A tyrosine stands out on a helix of the target, the head decoration protein of an unclassified Anaerocolumna. Leucines and charged side chains share its helix, and neighbouring strands and loops complete the site.

Target sequence: MAEVLFHKESEFTPDSLIVSTKIGLITKGAKLAPKQGILKRGSLIGKAADSLYYLTGTKVSDVPTGVTGVLTDDTDTGEATATDPVVTTQYITGDFNRDALYVHETVNLEDYEDELRKLGIFMQNTIN

Starting nanobody: EVQLVESGGGLVQAGGSLRLSCVASGIDLIFFGLAWYRQPPGNERDWVATIFLKKIYYADSVKGRFTVSRDNAKNTLYLQMNSLEPEDTATYYCWDSNNDIWGQGTLVTVSS

In silico complex, binder last:
Amino acid sequence: MAEVLFHKESEFTPDSLIVSTKIGLITKGAKLAPKQGILKRGSLIGKAADSLYYLTGTKVSDVPTGVTGVLTDDTDTGEATATDPVVTTQYITGDFNRDALYVHETVNLEDYEDELRKLGIFMQNTIN
Amino acid sequence: EVQLVESGGGLVQAGGSLRLSCVASGIDLIFFGLAWYRQPPGNERDWVATIFLKKIYYADSVKGRFTVSRDNAKNTLYLQMNSLEPEDTATYYCWDSNNDIWGQGTLVTVSS
Repeated sequence: MAEVLFHKESEFTPDSLIVSTKIGLITKGAKLAPKQGILKRGSLIGKAADSLYYLTGTKVSDVPTGVTGVLTDDTDTGEATATDPVVTTQYITGDFNRDALYVHETVNLEDYEDELRKLGIFMQNTIN
Repeated sequence: EVQLVESGGGLVQAGGSLRLSCVASGIDLIFFGLAWYRQPPGNERDWVATIFLKKIYYADSVKGRFTVSRDNAKNTLYLQMNSLEPEDTATYYCWDSNNDIWGQGTLVTVSS
């Protein structure tokens, strides 16, 4: 009996964040503030008054950060000693898997659904 | 075209009241991360208040005197300013952080 004689270099996994492309994906730049650690693809982010982007719900000068879009890539913003912002991109519209979206721990994502829909950010359940 | 338009500014005597409006056109206002800022003459822009869904946050200098409210049907954010003082003199701006849009501002002048 031959054991498995082939070797896959990689297995392509369907994207867990984007549910469909029926809604056009439009991206925009985002300059993430440092000291937020690794922000995952699918993090909701928003712009604070300092013109930098934070994970949605993060308080900047005691004011929670809103939503502009969904982070396109895992982005390392550094730890407590980081000083430099990190340039990345965000989806400003799209049809997303709700289980792959992230917000600050103090925020309940479900409270945002109606407001996210107004932005063109749609939260969907996946069947698998 | 997407715009925020502030109105309701003007000249008022100390102790008086004004109500500012911020009306959006071309978009629906998103009631998290909407804010009022002000820029006193010759100074930096200062945060005044922010609405984040069911919570409203105020700068210490305006707590108890200013009140934010909203009217979803009119696509409008309000700032009710009571017990105005000369230090409240500024151009007041509405900011929609979700769309990254500022209004043109409305001037409030509080006379002694």

Numbering is sequential along each chain and follows no antibody scheme. All structures and binding effects are computed rather than measured, and may be mistaken.

The first variant carries F32L and F52L. Binder F32, in CDR1, rests against target G66, V67, Y112, E115 and L116, while F52, in CDR2, covers target P64 and T65. Computationally, the variant binds more favorably than the start, and becomes the working design. L32 trades target G66 for L119 and forms a backbone-to-backbone hydrogen bond with V67, while L52 keeps only P64. A smaller side chain may let CDR1 settle closer, though either replacement could be responsible.

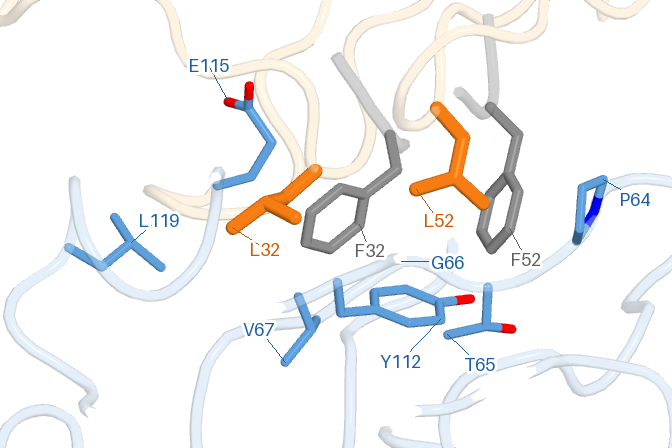
F32L and F52L, with old side chains gray, new ones orange, and target residues including P64, V67 and Y112 blue. Here and below, any dashes link polar atoms that lie close in one sampled model; the discussion ignores those that don't recur across predictions.

Next come I30Y, L52A and Y57N. In CDR1, I30 leans on target E115, K118 and L119; in CDR2, L52 and Y57 both meet target P64. The combination is predicted to reduce affinity sharply. No reliable pose emerges, perhaps because the proline loses its nonpolar cover or the new tyrosine crowds the helix.

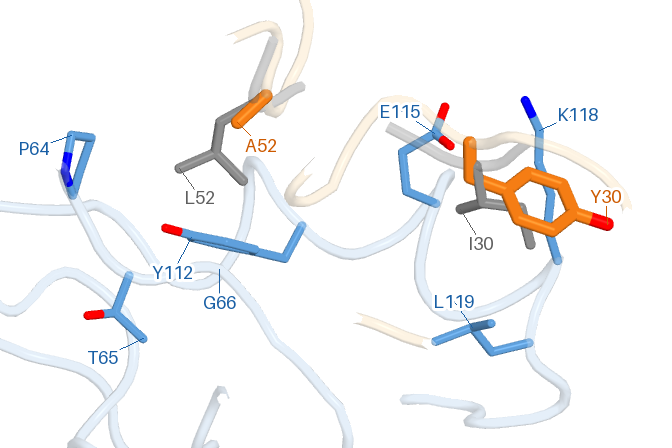
I30Y and L52A, overlaid on the earlier pose beside target P64, K118 and L119.

L32M, L52I and L53I exchange leucines for other nonpolar residues. L32 lies between target V67 and the helix, L52 touches P64, and CDR2's L53 meets target D111, Y112 and E115. This binder is expected to stick less well than the working design. M32 keeps the backbone hydrogen bond but leaves Y112, which I52 now reaches; I53 loses D111, and binder N98 loses L119. Shape seems to matter beyond hydrophobicity alone.

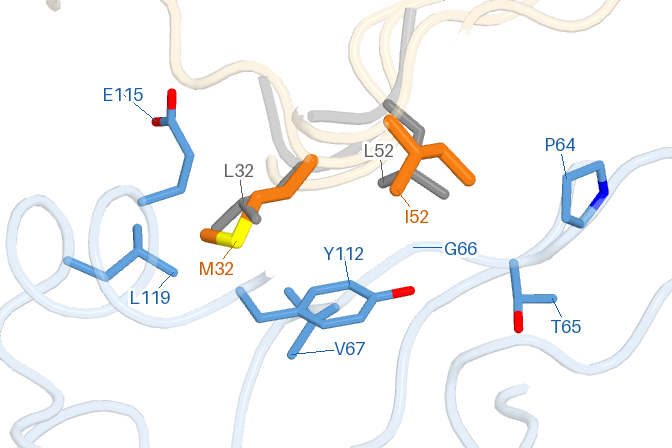
L32M and L52I beside target P64, V67 and Y112.

F31N changes a CDR1 residue whose only contact is a hydrogen bond from its backbone to target E115. With it installed, the nanobody is predicted to be a superior binder, and becomes the working design. N31 keeps that bond and also rests against E115. A small polar group plausibly suits this charged neighbour better than an idle aromatic ring.

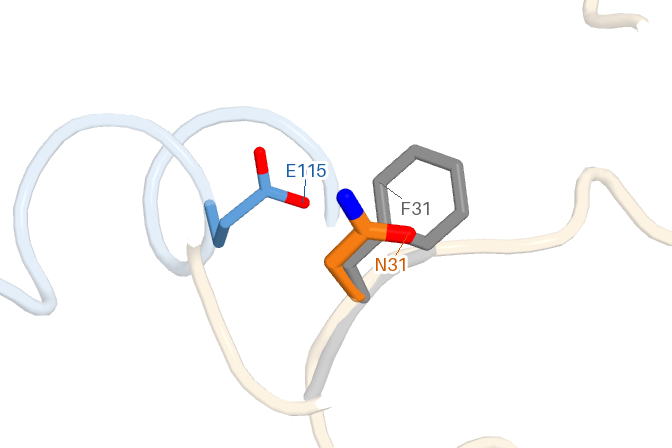
F31N beside target E115.

The next variant combines L52N, L53D and D100L. L52 now touches target P64 and G66, L53 lies along the helix, and D100, in CDR3, forms a salt bridge with target K47. Computed binding is far less favorable than for the working design, with no dependable placement. Leucine cannot keep the salt bridge, and target D111 and E115 may repel the new aspartate.

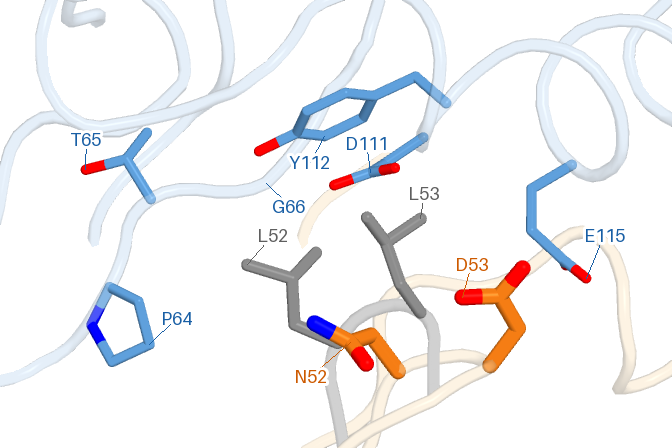
L52N and L53D, overlaid on the earlier pose near target P64, D111 and E115.

L52S alone alters the leucine lying against target P64 and G66. It is modelled as a strongly affinity-reducing replacement, and the binder's position becomes uncertain. Serine is probably too short and polar to cover this patch.

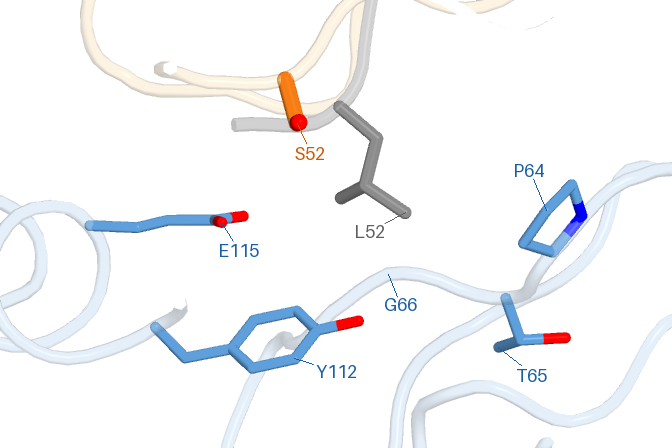
L52S near target P64, T65 and G66.

T50R and Y57W enlarge CDR2 side chains: T50 just grazes target V63, and Y57 sits on P64. This binder is predicted to stick far worse than the working design. The model finds no convincing pose, so crowding around these target residues is only a possible explanation.

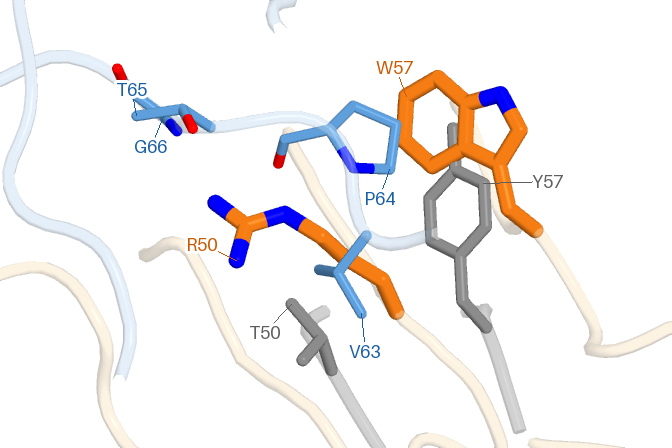
T50R and Y57W near target V63 and P64.

Y57L comes paired with N98D. Y57 covers target P64, while N98, in CDR3, hydrogen-bonds to the backbone of target V67 and touches L119. With both installed, the nanobody is expected to be a much inferior binder, and its docking is unresolved. Aspartate lacks asparagine's hydrogen-bond donor, which could matter, as could the missing ring at 57.

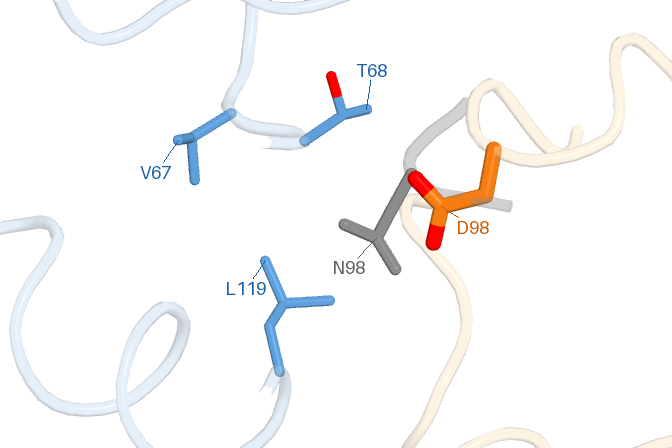
N98D near target V67, T68 and L119.

I30N and L32F both fall in CDR1, where I30 contacts target E115, K118 and L119, and L32 nestles among V67, E115, L116 and L119. Computationally, the pair compares very unfavorably with the working design. N30 only brushes K118, and F32 retains just E115, losing the bond to V67. Binder N31 and L53 also let go of E115, suggesting that the hold on the helix loosens broadly.

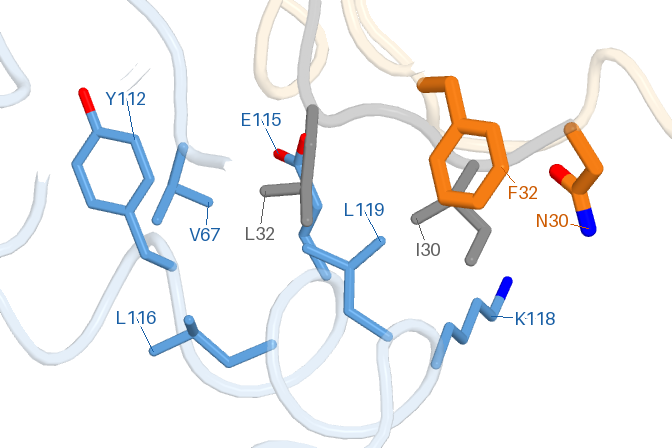
L32F and I30N beside target V67, E115, K118 and L119.

Y57N and D100S replace the ring on target P64 and the charge paired with target K47. The predicted effect is a large drop in affinity. N57 has no lasting contact, and S100 touches K47 without a salt bridge. Binder S97 gains a hydrogen bond to K47's backbone, but L32 loses its bond to V67 and its contact with L116. Weakening these outer contacts may shift the whole binder.

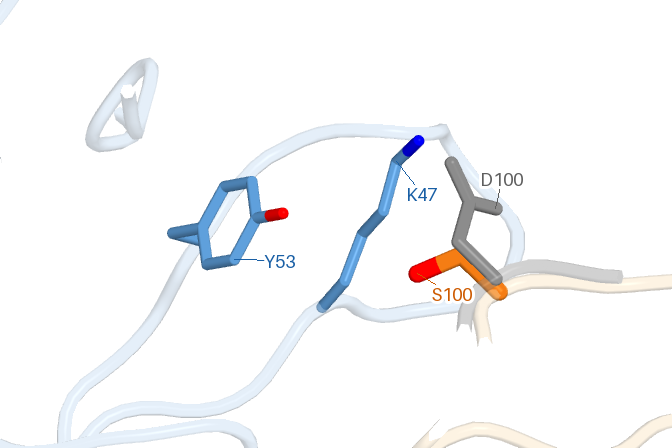
D100S near target K47 and Y53.

L32Y, L52M and N98I follow. L32 and N98 both hydrogen-bond to the backbone of target V67, and L52 meets P64 and G66. The model has this binder sticking much worse than the working design, without a trustworthy pose. Isoleucine cannot make a side-chain hydrogen bond, though its share of the loss is unknown.

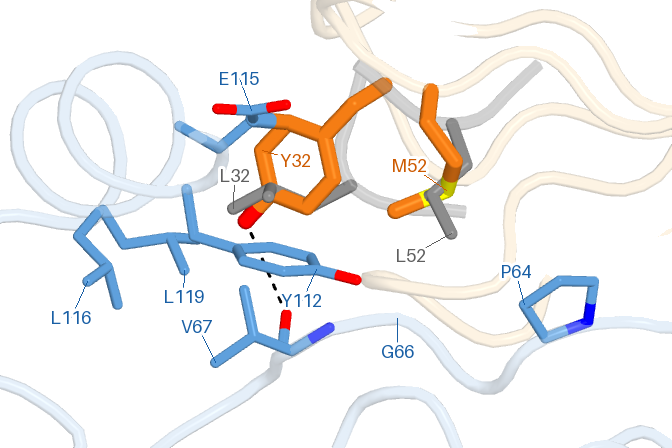
L32Y and L52M near target P64, V67 and Y112.

L32Y now appears by itself, replacing the leucine among target V67, E115, L116 and L119. With it installed, the nanobody is predicted to be a far poorer binder, with no settled placement. A rigid ring tipped with a hydroxyl probably fits this largely nonpolar pocket badly, which could also account for the preceding result.

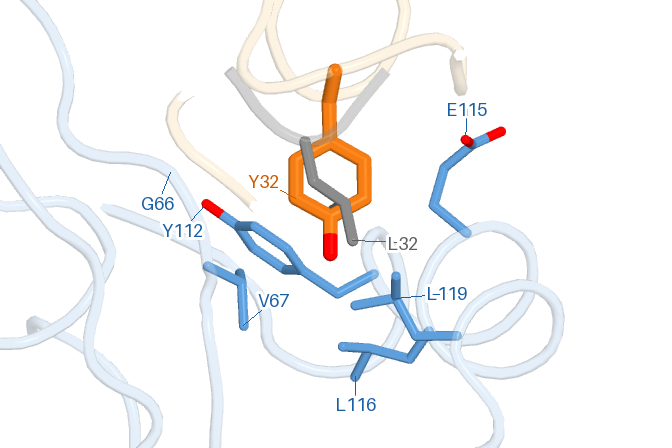
L32Y, overlaid on the earlier pose among target V67, L116 and L119.

Another variant joins L32F, in that same pocket, with D100E, which lengthens the partner of target K47. Its computed binding is much less favorable than the working design's. E100 keeps the salt bridge, adds another to target K28 and hydrogen-bonds to target Y53. F32 still occupies the pocket but lacks the backbone bond to V67, and binder N31 loses E115. The added polar contacts apparently cannot offset a poorly seated CDR1.

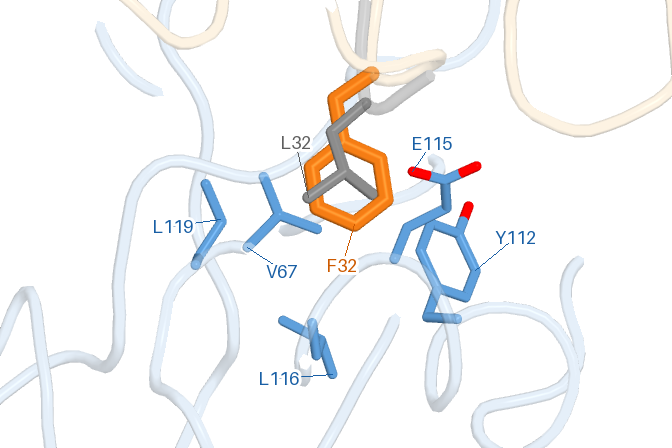
L32F among target V67, Y112, E115, L116 and L119.

Y57F and W95F keep both positions aromatic. Y57 touches target P64, and W95, in CDR3, spans target K47, A48 and A49. Together they are predicted to lower affinity greatly, leaving no clear pose. The tyrosine's hydroxyl, the tryptophan's breadth or both may be needed.

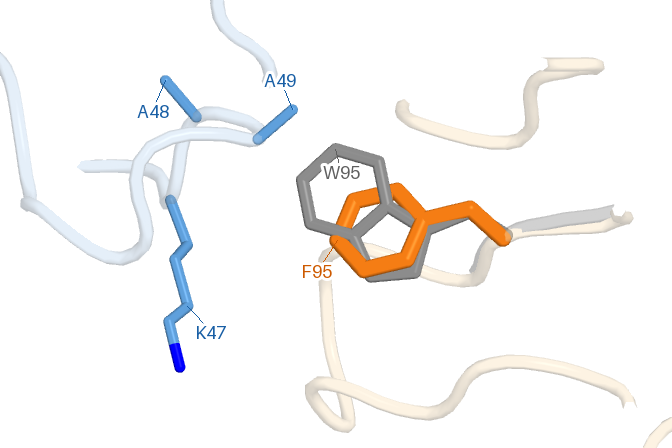
W95F, overlaid on the earlier pose beside target K47, A48 and A49.

W95I changes only the tryptophan lying across target K47 to A49. This binder is expected to hold on far more weakly than the working design, and cannot be placed with confidence. A compact, branched side chain presumably cannot cover the stretch as a flat indole does.

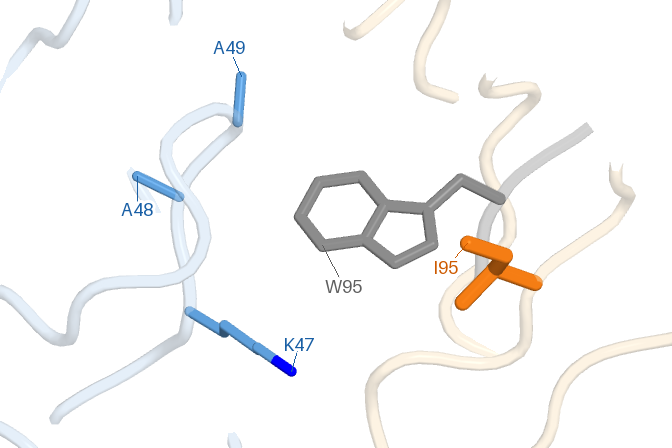
W95I beside target K47, A48 and A49.

L53I arrives with S97A. L53 contacts target D111, Y112 and E115, while S97, in CDR3, only skims target K47 and T68. With these installed, the modelled nanobody is a greatly inferior binder with an undetermined pose. The contacts do not explain so large an effect from such modest replacements.

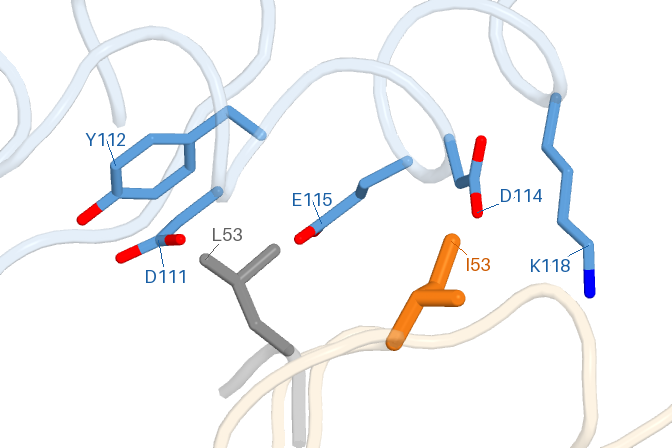
L53I near target D111, Y112 and E115.

N31P, L53V and N99R involve every CDR. N31 touches target E115 and bonds to it through its backbone, L53 meets D111, Y112 and E115, and N99 scarcely reaches target K28. Computationally, this variant binds more favorably than the working design, and takes its place. P31 stays against E115 without the hydrogen bond, V53 keeps D111 and Y112, and R99 merely grazes L119. Binder L32 regains target Y112, L52 moves from P64 to Y112, and framework W47 gains target D62. Proline may stiffen CDR1, and valine may let its neighbours close around the tyrosine, but the effects cannot be separated.

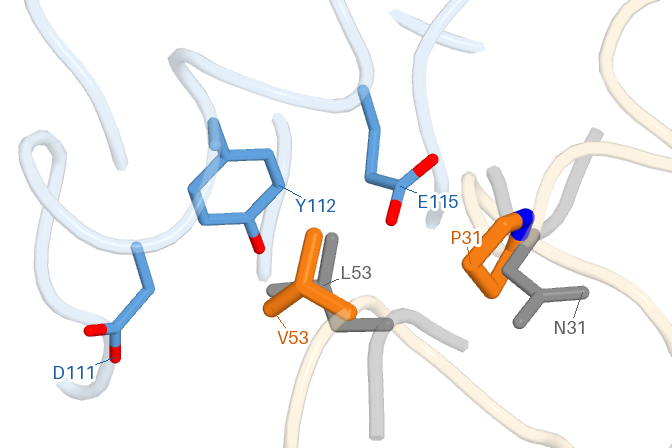
L53V and N31P beside target D111, Y112 and E115.

That variant is the best overall. It carries F31P, F32L, F52L, L53V and N99R, has a confidently modelled interface, and is predicted to bind far better than the start.

Final sequence: EVQLVESGGGLVQAGGSLRLSCVASGIDLIPLGLAWYRQPPGNERDWVATILVKKIYYADSVKGRFTVSRDNAKNTLYLQMNSLEPEDTATYYCWDSNRDIWGQGTLVTVSS

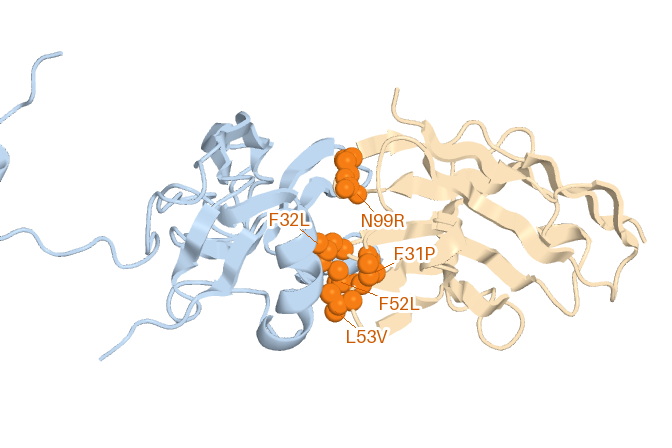
The final complex, with the target pale blue, the binder pale orange and side chains that differ from the start as orange spheres.

The predictions favor a binder that gathers compact aliphatic side chains around target Y112: leucine at 32 and 52, and valine or leucine at 53. L32 sits in the pocket by target V67, L116 and L119, and both it and N98 hydrogen-bond to V67's backbone. Beside it, I30 covers the helix, and position 31 suits asparagine or, in the final combination, proline. Further out, the favored design keeps Y57 on target P64, broad W95 over target A48 and A49, and salt bridges from D100 to target K47 and from K54 to target D111.

The clearest things to avoid, each tested alone, are tyrosine at 32, serine at 52 and isoleucine at 95. Restoring phenylalanine at 32, or replacing I30, Y57, N98 or D100, is also disfavored, although that evidence comes only from combined replacements.